The target is guanylate kinase from Microsporidia.

Target sequence: MIDGVHLVLTGPSGSGKSTIISHVLSKFPFEFSVSHTTRAPRNGEVNGKDYFFVTTEEFESMVERQELLEYIQYNGNYYGTAAAQLRNPSKTVILDLEYDGVLYCRKNCPNFVIIYIYCDKNIAYERLKKRMGSENKKELEGRMRLYEKFDSIKDRCDYVIDNSHSLEKSKREVEEIISKTFRF

Starting minibinder: MKEWIEKVQRPAEEAAAAKNEAWLRFLRHNLEKPFRLHGGENFPPEDRRGYDELYDYVVRHIAEIMAQ

In silico complex, binder last:
Amino acid sequence: MIDGVHLVLTGPSGSGKSTIISHVLSKFPFEFSVSHTTRAPRNGEVNGKDYFFVTTEEFESMVERQELLEYIQYNGNYYGTAAAQLRNPSKTVILDLEYDGVLYCRKNCPNFVIIYIYCDKNIAYERLKKRMGSENKKELEGRMRLYEKFDSIKDRCDYVIDNSHSLEKSKREVEEIISKTFRF
Amino acid sequence: MKEWIEKVQRPAEEAAAAKNEAWLRFLRHNLEKPFRLHGGENFPPEDRRGYDELYDYVVRHIAEIMAQ
Repeated sequence: MIDGVHLVLTGPSGSGKSTIISHVLSKFPFEFSVSHTTRAPRNGEVNGKDYFFVTTEEFESMVERQELLEYIQYNGNYYGTAAAQLRNPSKTVILDLEYDGVLYCRKNCPNFVIIYIYCDKNIAYERLKKRMGSENKKELEGRMRLYEKFDSIKDRCDYVIDNSHSLEKSKREVEEIISKTFRF
Repeated sequence: MKEWIEKVQRPAEEAAAAKNEAWLRFLRHNLEKPFRLHGGENFPPEDRRGYDELYDYVVRHIAEIMAQ
């Protein structure tokens, strides 16, 4: 059972979502969740601090029991966000969710506030290209195909913030939403 | 990749100075993206050391905060 009101930010690659989440975390005392993964720990990583490192069998059991808000499989490893981390009523969590996680929350988490970070498709493409390098055209095209999936869920979000042009305006708009919605 | 690393480095230093665990965890989550996209072995080679150093910096500071 998921208690409390939490913040979800979502939006396509290249929208500037990550910069906005960083700003939010610098200004408000949201918690950020520790993910589960099946990849091996890198040097210096500690179970329970960096990730919950689990076996593939353990992860798949969590999926079967519907214990994850969202998960992906990438390059042979699973990554997922456990619902259990949202059960502490004294903590308010910010979540960085993709398409499937937003749909899950709309169905199962009526108290979550979902902010869609919108960016014009061409501007998002150019931002992503700078970040990924221009030699990866097929990957860029694949990521831009996902743009359509994100665009299709925009109407299911509580707020849409246009980050095509002014990051500072977008930051202020997000701050206003948070201040009106959350009590810190 | 080099531009991407540089864009994460300043926020990581700010988050560490503020002892902001949640912010550091988000930044570590972000640093995982290049690894996911490139499959590890396809990770651009030109600044792998800089990436590893930044990742280790973030992990170390999370650990230091949690030890207190």

All structures here are computed models, and the effects on binding are predicted from them rather than measured.

## Variant 1: R25K

R25, on the binder's helix 2, lies against target F32 and hydrogen-bonds to the backbone of target K49. Replacing it with lysine is predicted to weaken binding greatly, and no reliable pose emerges. The charge is unchanged, so what matters is probably arginine's reach and its flat guanidinium group, rich in hydrogen-bond donors.

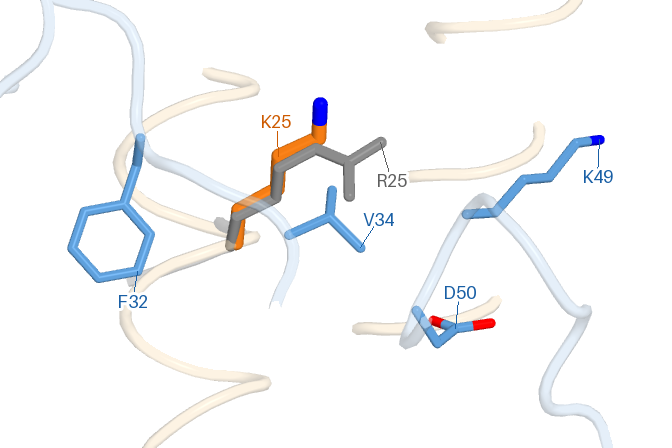
R25K laid onto the incumbent's pose, with the old side chain gray, the new one orange and target F32, V34, K49 and D50 blue. Each close-up shows one of several predicted models, with close polar atoms joined by dashes; some don't hold up in repeat predictions, and the text doesn't count them.

## Variant 2: A22S/W23Y

On helix 2, A22 touches target E31, while W23 covers target S22, L25 and S26 and hydrogen-bonds to S22. The modelled interaction gets much weaker. Both new residues keep those neighbours, but the hydrogen bond disappears and the binder shifts. Tyrosine may be a poor substitute for the indole, though either mutation could be responsible.

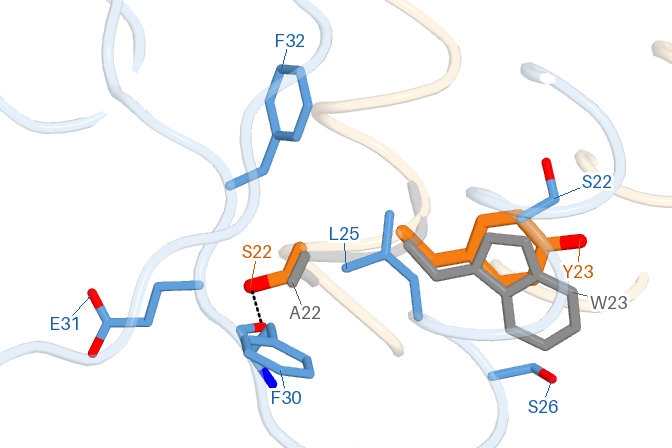
A22S/W23Y beside target S22, L25, S26 and E31.

## Variant 3: N30W

N30 on helix 2 hydrogen-bonds to target S18. With tryptophan here, expected affinity is about the same, and the starting design remains the incumbent. The ring rests on target S18 and T19, so added packing may offset the lost hydrogen bond.

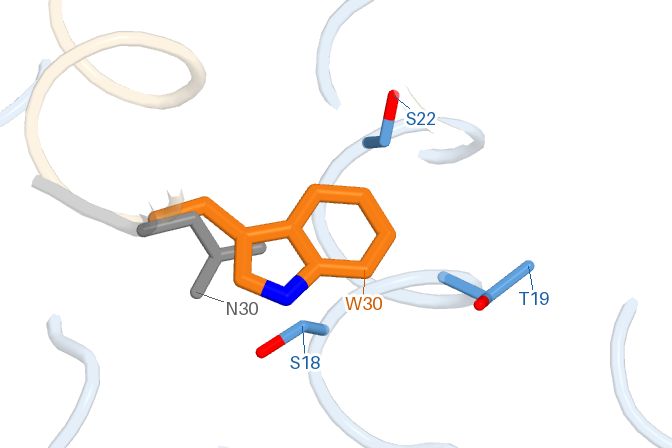
N30W with target S18, T19 and S22.

## Variant 4: W4D/F26L

W4 on helix 1 leans on target R131, and F26 on helix 2 sits among target S18, I21, L25 and F32. The double mutant underperforms badly in silico and cannot be placed with confidence. Losing aromatic surface at two sites is the likely cause, but their shares cannot be separated.

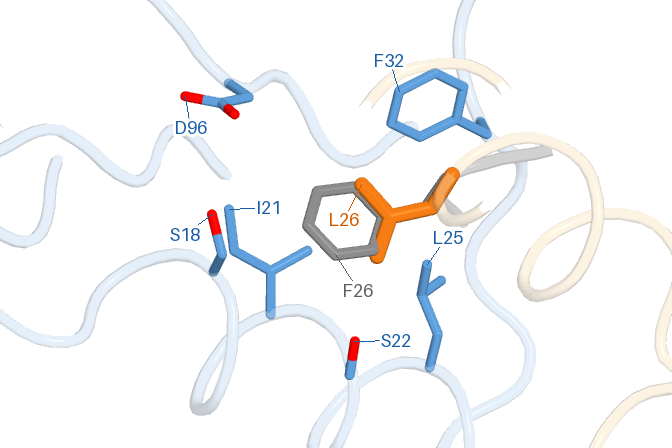
F26L among target S18, I21, L25 and F32.

## Variant 5: W23Y/M66E

This variant changes W23, which covers target S22, L25 and S26, together with helix 3's M66, which lies along target K49. It is expected to be a far weaker binder, with no dependable pose. Glutamate might seem a natural partner for lysine, but W23Y, shared with variant 2, obscures its own effect.

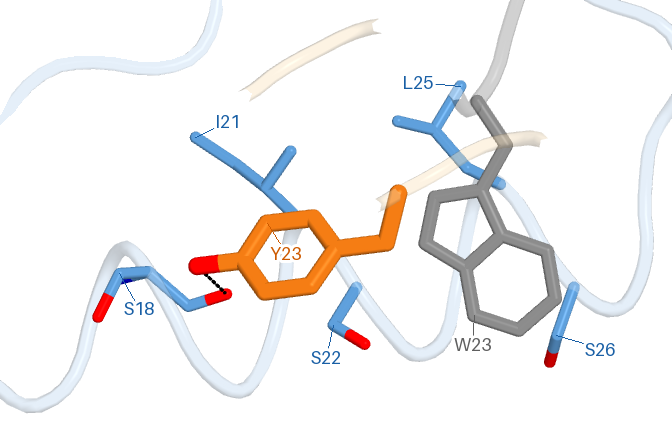
W23Y near target S22, L25 and S26.

## Variant 6: M66V

Here only M66, the neighbour of target K49, changes. Valine is expected to reduce affinity sharply, and the binder's placement becomes uncertain. A short, branched side chain may not reach the lysine, and it also suits a helix less well.

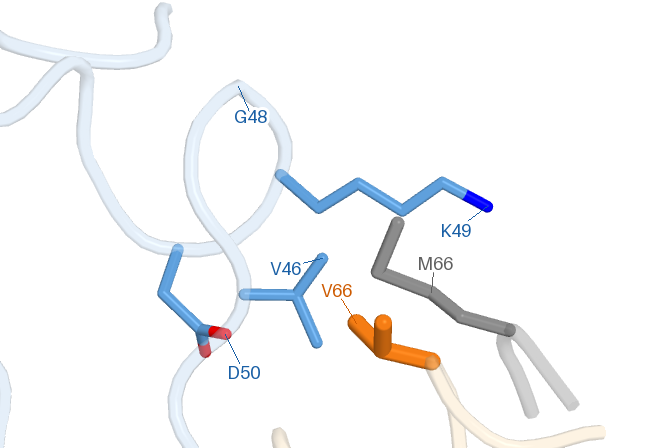
M66V with target V46, G48, K49 and D50.

## Variant 7: M66R

The same methionine against target K49 now becomes arginine. This is predicted to strengthen binding, and the variant becomes the incumbent. R66 keeps the K49 contact and adds a salt bridge to target D50, while binder R25 gains hydrogen bonds to the backbone of target F32 and S33. Arginine's long stem probably does methionine's job while carrying a positive charge to the aspartate.

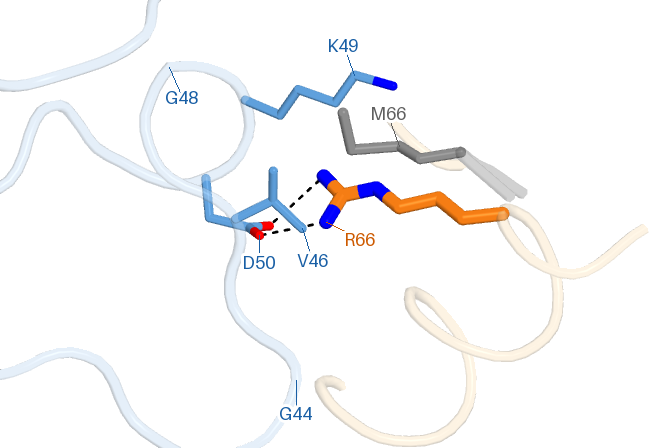
M66R alongside target V46, K49 and D50.

## Variant 8: L37E

In the M66R incumbent, L37 on helix 2 only grazes target M132 and E139. Glutamate makes the modelled interaction much weaker and leaves no convincing pose. Such light contacts do not explain so large an effect, although an acid near target E139 could be unfavorable.

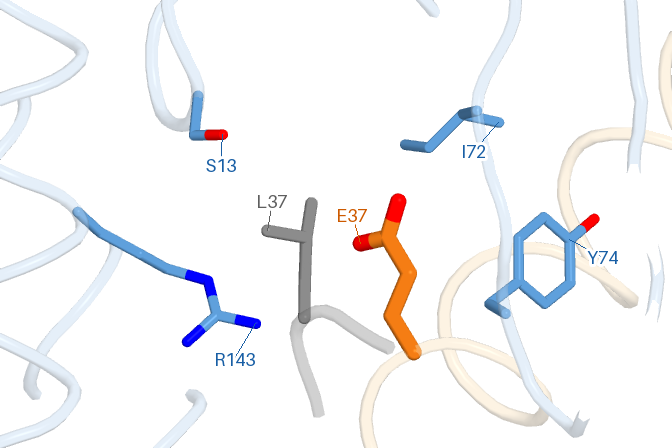
L37E laid onto the incumbent's pose, with target S13, I72, Y74 and R143.

## Variant 9: P11E

P11 sits in helix 1 and has no persistent contact with the target. The glutamate variant outperforms the incumbent in silico, so P11E is carried forward with M66R. E11 hydrogen-bonds to target S22, and binder M1 gains a backbone-to-backbone hydrogen bond with target R131. Beyond the new contacts, removing a proline may let the helix form more regularly.

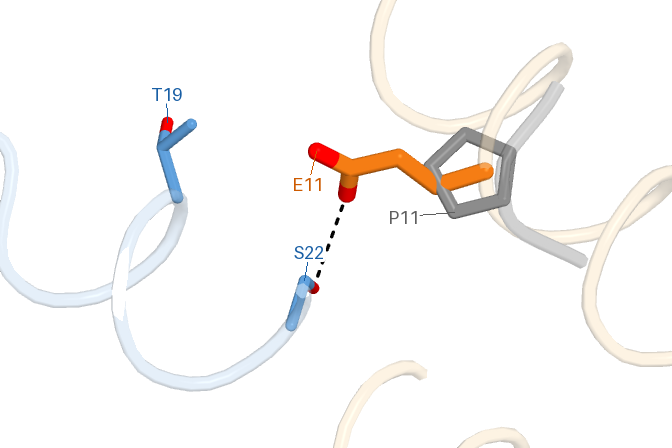
P11E next to target T19 and S22.

## Variant 10: L37E

With P11E/M66R in place, L37 lightly brushes target Y74 and R143. Glutamate in this background is predicted to weaken binding and is not kept. E37 ends up close to target E98, which suggests repulsion between the two acids.

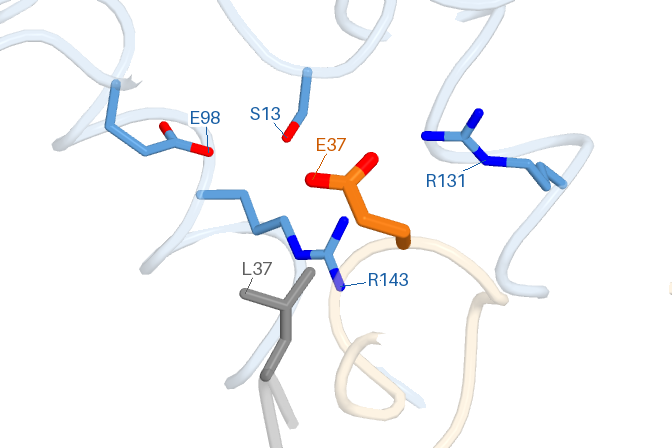
L37E with the incumbent laid onto the new pose, showing target S13, E98, R131 and R143.

## Variant 11: E11F/E32V

Binder E11 hydrogen-bonds to target S22. E32, on helix 2, forms salt bridges with target R39 and R42 and hydrogen-bonds to target Y51, although it lies near target E45. Making both hydrophobic is expected to reduce affinity. F11 settles against target T19 and S22, V32 meets target Y74 and Y79, and binder R25 loses hydrogen bonds to the target backbone. The new packing apparently cannot replace the polar contacts, though neither mutation is tested alone.

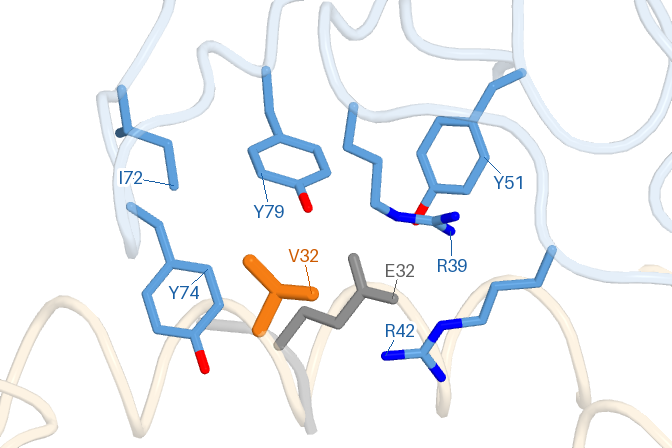
E32V among target R39, R42, Y51, Y74 and Y79.

## Variant 12: F26Y/H38D

F26 occupies the patch formed by target S18, I21, L25 and F32, while H38, farther along helix 2, just reaches target M132 and R143. Predicted binding is essentially unchanged, and the incumbent stays. Y26 keeps the patch and also touches target D96, D38 finds no lasting partner, and binder N30 loses its hydrogen bond to target S18. Both mutations may be neutral here, or their effects may cancel.

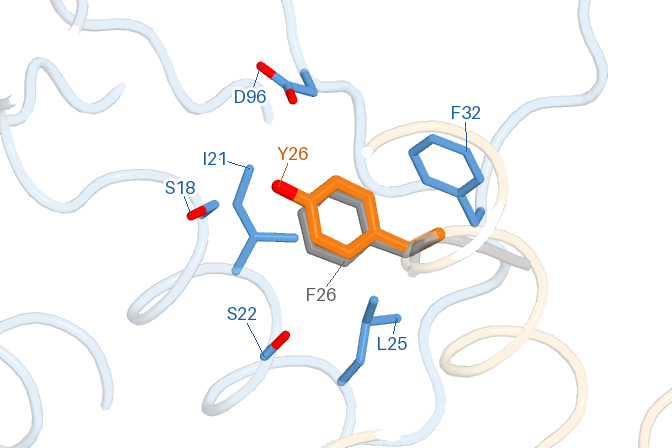
F26Y with target S18, I21, L25, F32 and D96.

## Variant 13: P34V/H38D

On helix 2, P34 makes glancing contact with target Y74, as H38 does with target M132 and R143. The modelled interaction gets stronger, and both mutations join the incumbent. D38 now forms salt bridges with target R131 and R143 and rests on M132, while V34 only skims R131. Binder E41 also gains a hydrogen bond to target Y74. Since D38 has no such partners in variant 12, removing the proline may help position it, but no variant isolates either mutation.

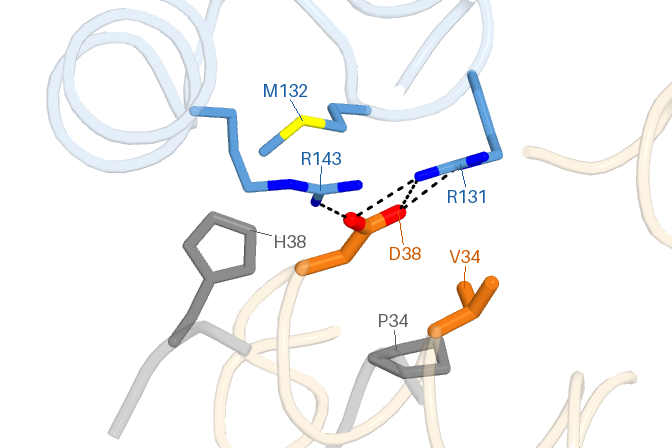
P34V/H38D with the previous incumbent laid onto the new pose, showing target R131, M132 and R143.

## Variant 14: R28L

R28 on helix 2 lies against target D50 and forms a salt bridge with it. The leucine variant is expected to be a much weaker binder. L28 hardly reaches D50, binder R25 loses contacts with target F32 and S33, and binder E32 loses its salt bridge to target R42. The arginine seems to steady a wider network than its own ion pair.

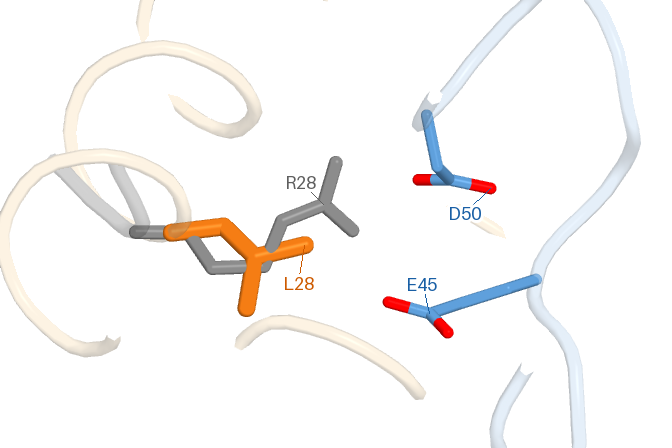
R28L beside target E45 and D50.

## Variant 15: L37E/E41D

L37 now rests on target R143 and hydrogen-bonds to it through its own backbone, while E41, in the following loop, hydrogen-bonds to target Y74. The double mutant performs about level with the incumbent in silico and is not adopted. E37 forms salt bridges with target R131 and R143, but binder D38 loses its bridge to R143, and the shorter D41 scarcely meets Y74. The neighbouring acids may compete for one arginine, so that gains and losses balance.

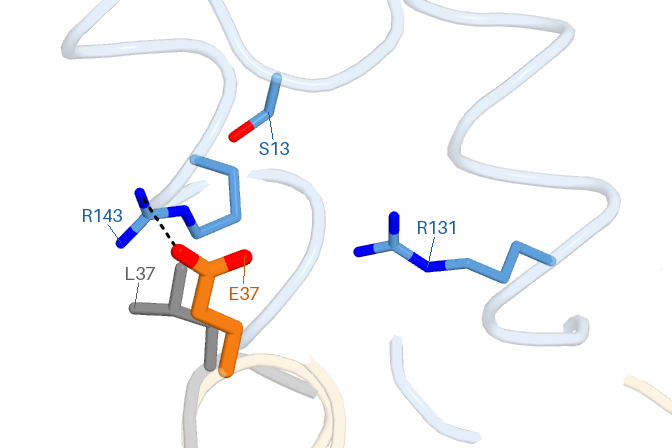
L37E near target S13, R131 and R143.

## The resulting design

The best design overall is variant 13, which carries P11E/P34V/H38D/M66R. It is predicted to bind much more strongly than the start, and its interface is modelled with confidence.

Final sequence: MKEWIEKVQREAEEAAAAKNEAWLRFLRHNLEKVFRLDGGENFPPEDRRGYDELYDYVVRHIAEIRAQ

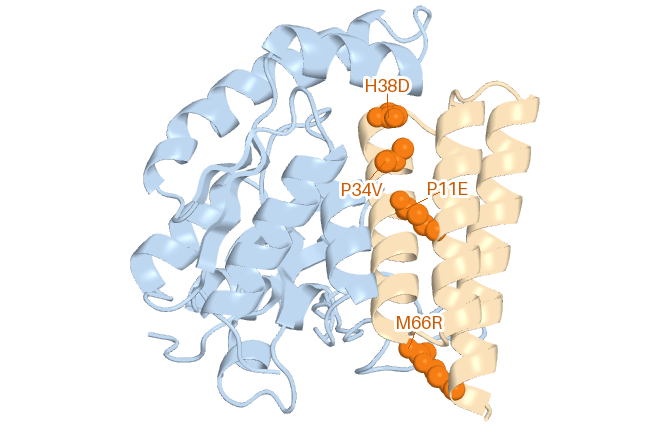
The whole final complex, with the target pale blue, the binder pale orange and the side chains that differ from the start as orange spheres.

## What this target wants

The predictions favor an interface carried by helix 2, with aromatic packing flanked by matched charges. Tryptophan at binder position 23 covers target S22, L25 and S26, and phenylalanine at 26, or possibly tyrosine, sits on target I21, L25 and F32. Binder W4 adds packing against target R131, although the evidence for all these aromatics comes from paired mutations.

Single mutations support arginine at 25, for hydrogen bonds to the target backbone, and at 28 and 66, for target D50. Acids appear suited to position 32, facing target R39 and R42, and position 38, facing target R131 and R143. Glutamate at 11 reaches target S22, and the favored design has no proline at 11 or 34.

The models argue against lysine at 25, leucine at 28 and valine at 66. Glutamate at 37 is also best avoided: it breaks even only alongside E41D in the P34V/H38D background, where it finds target arginines to pair with.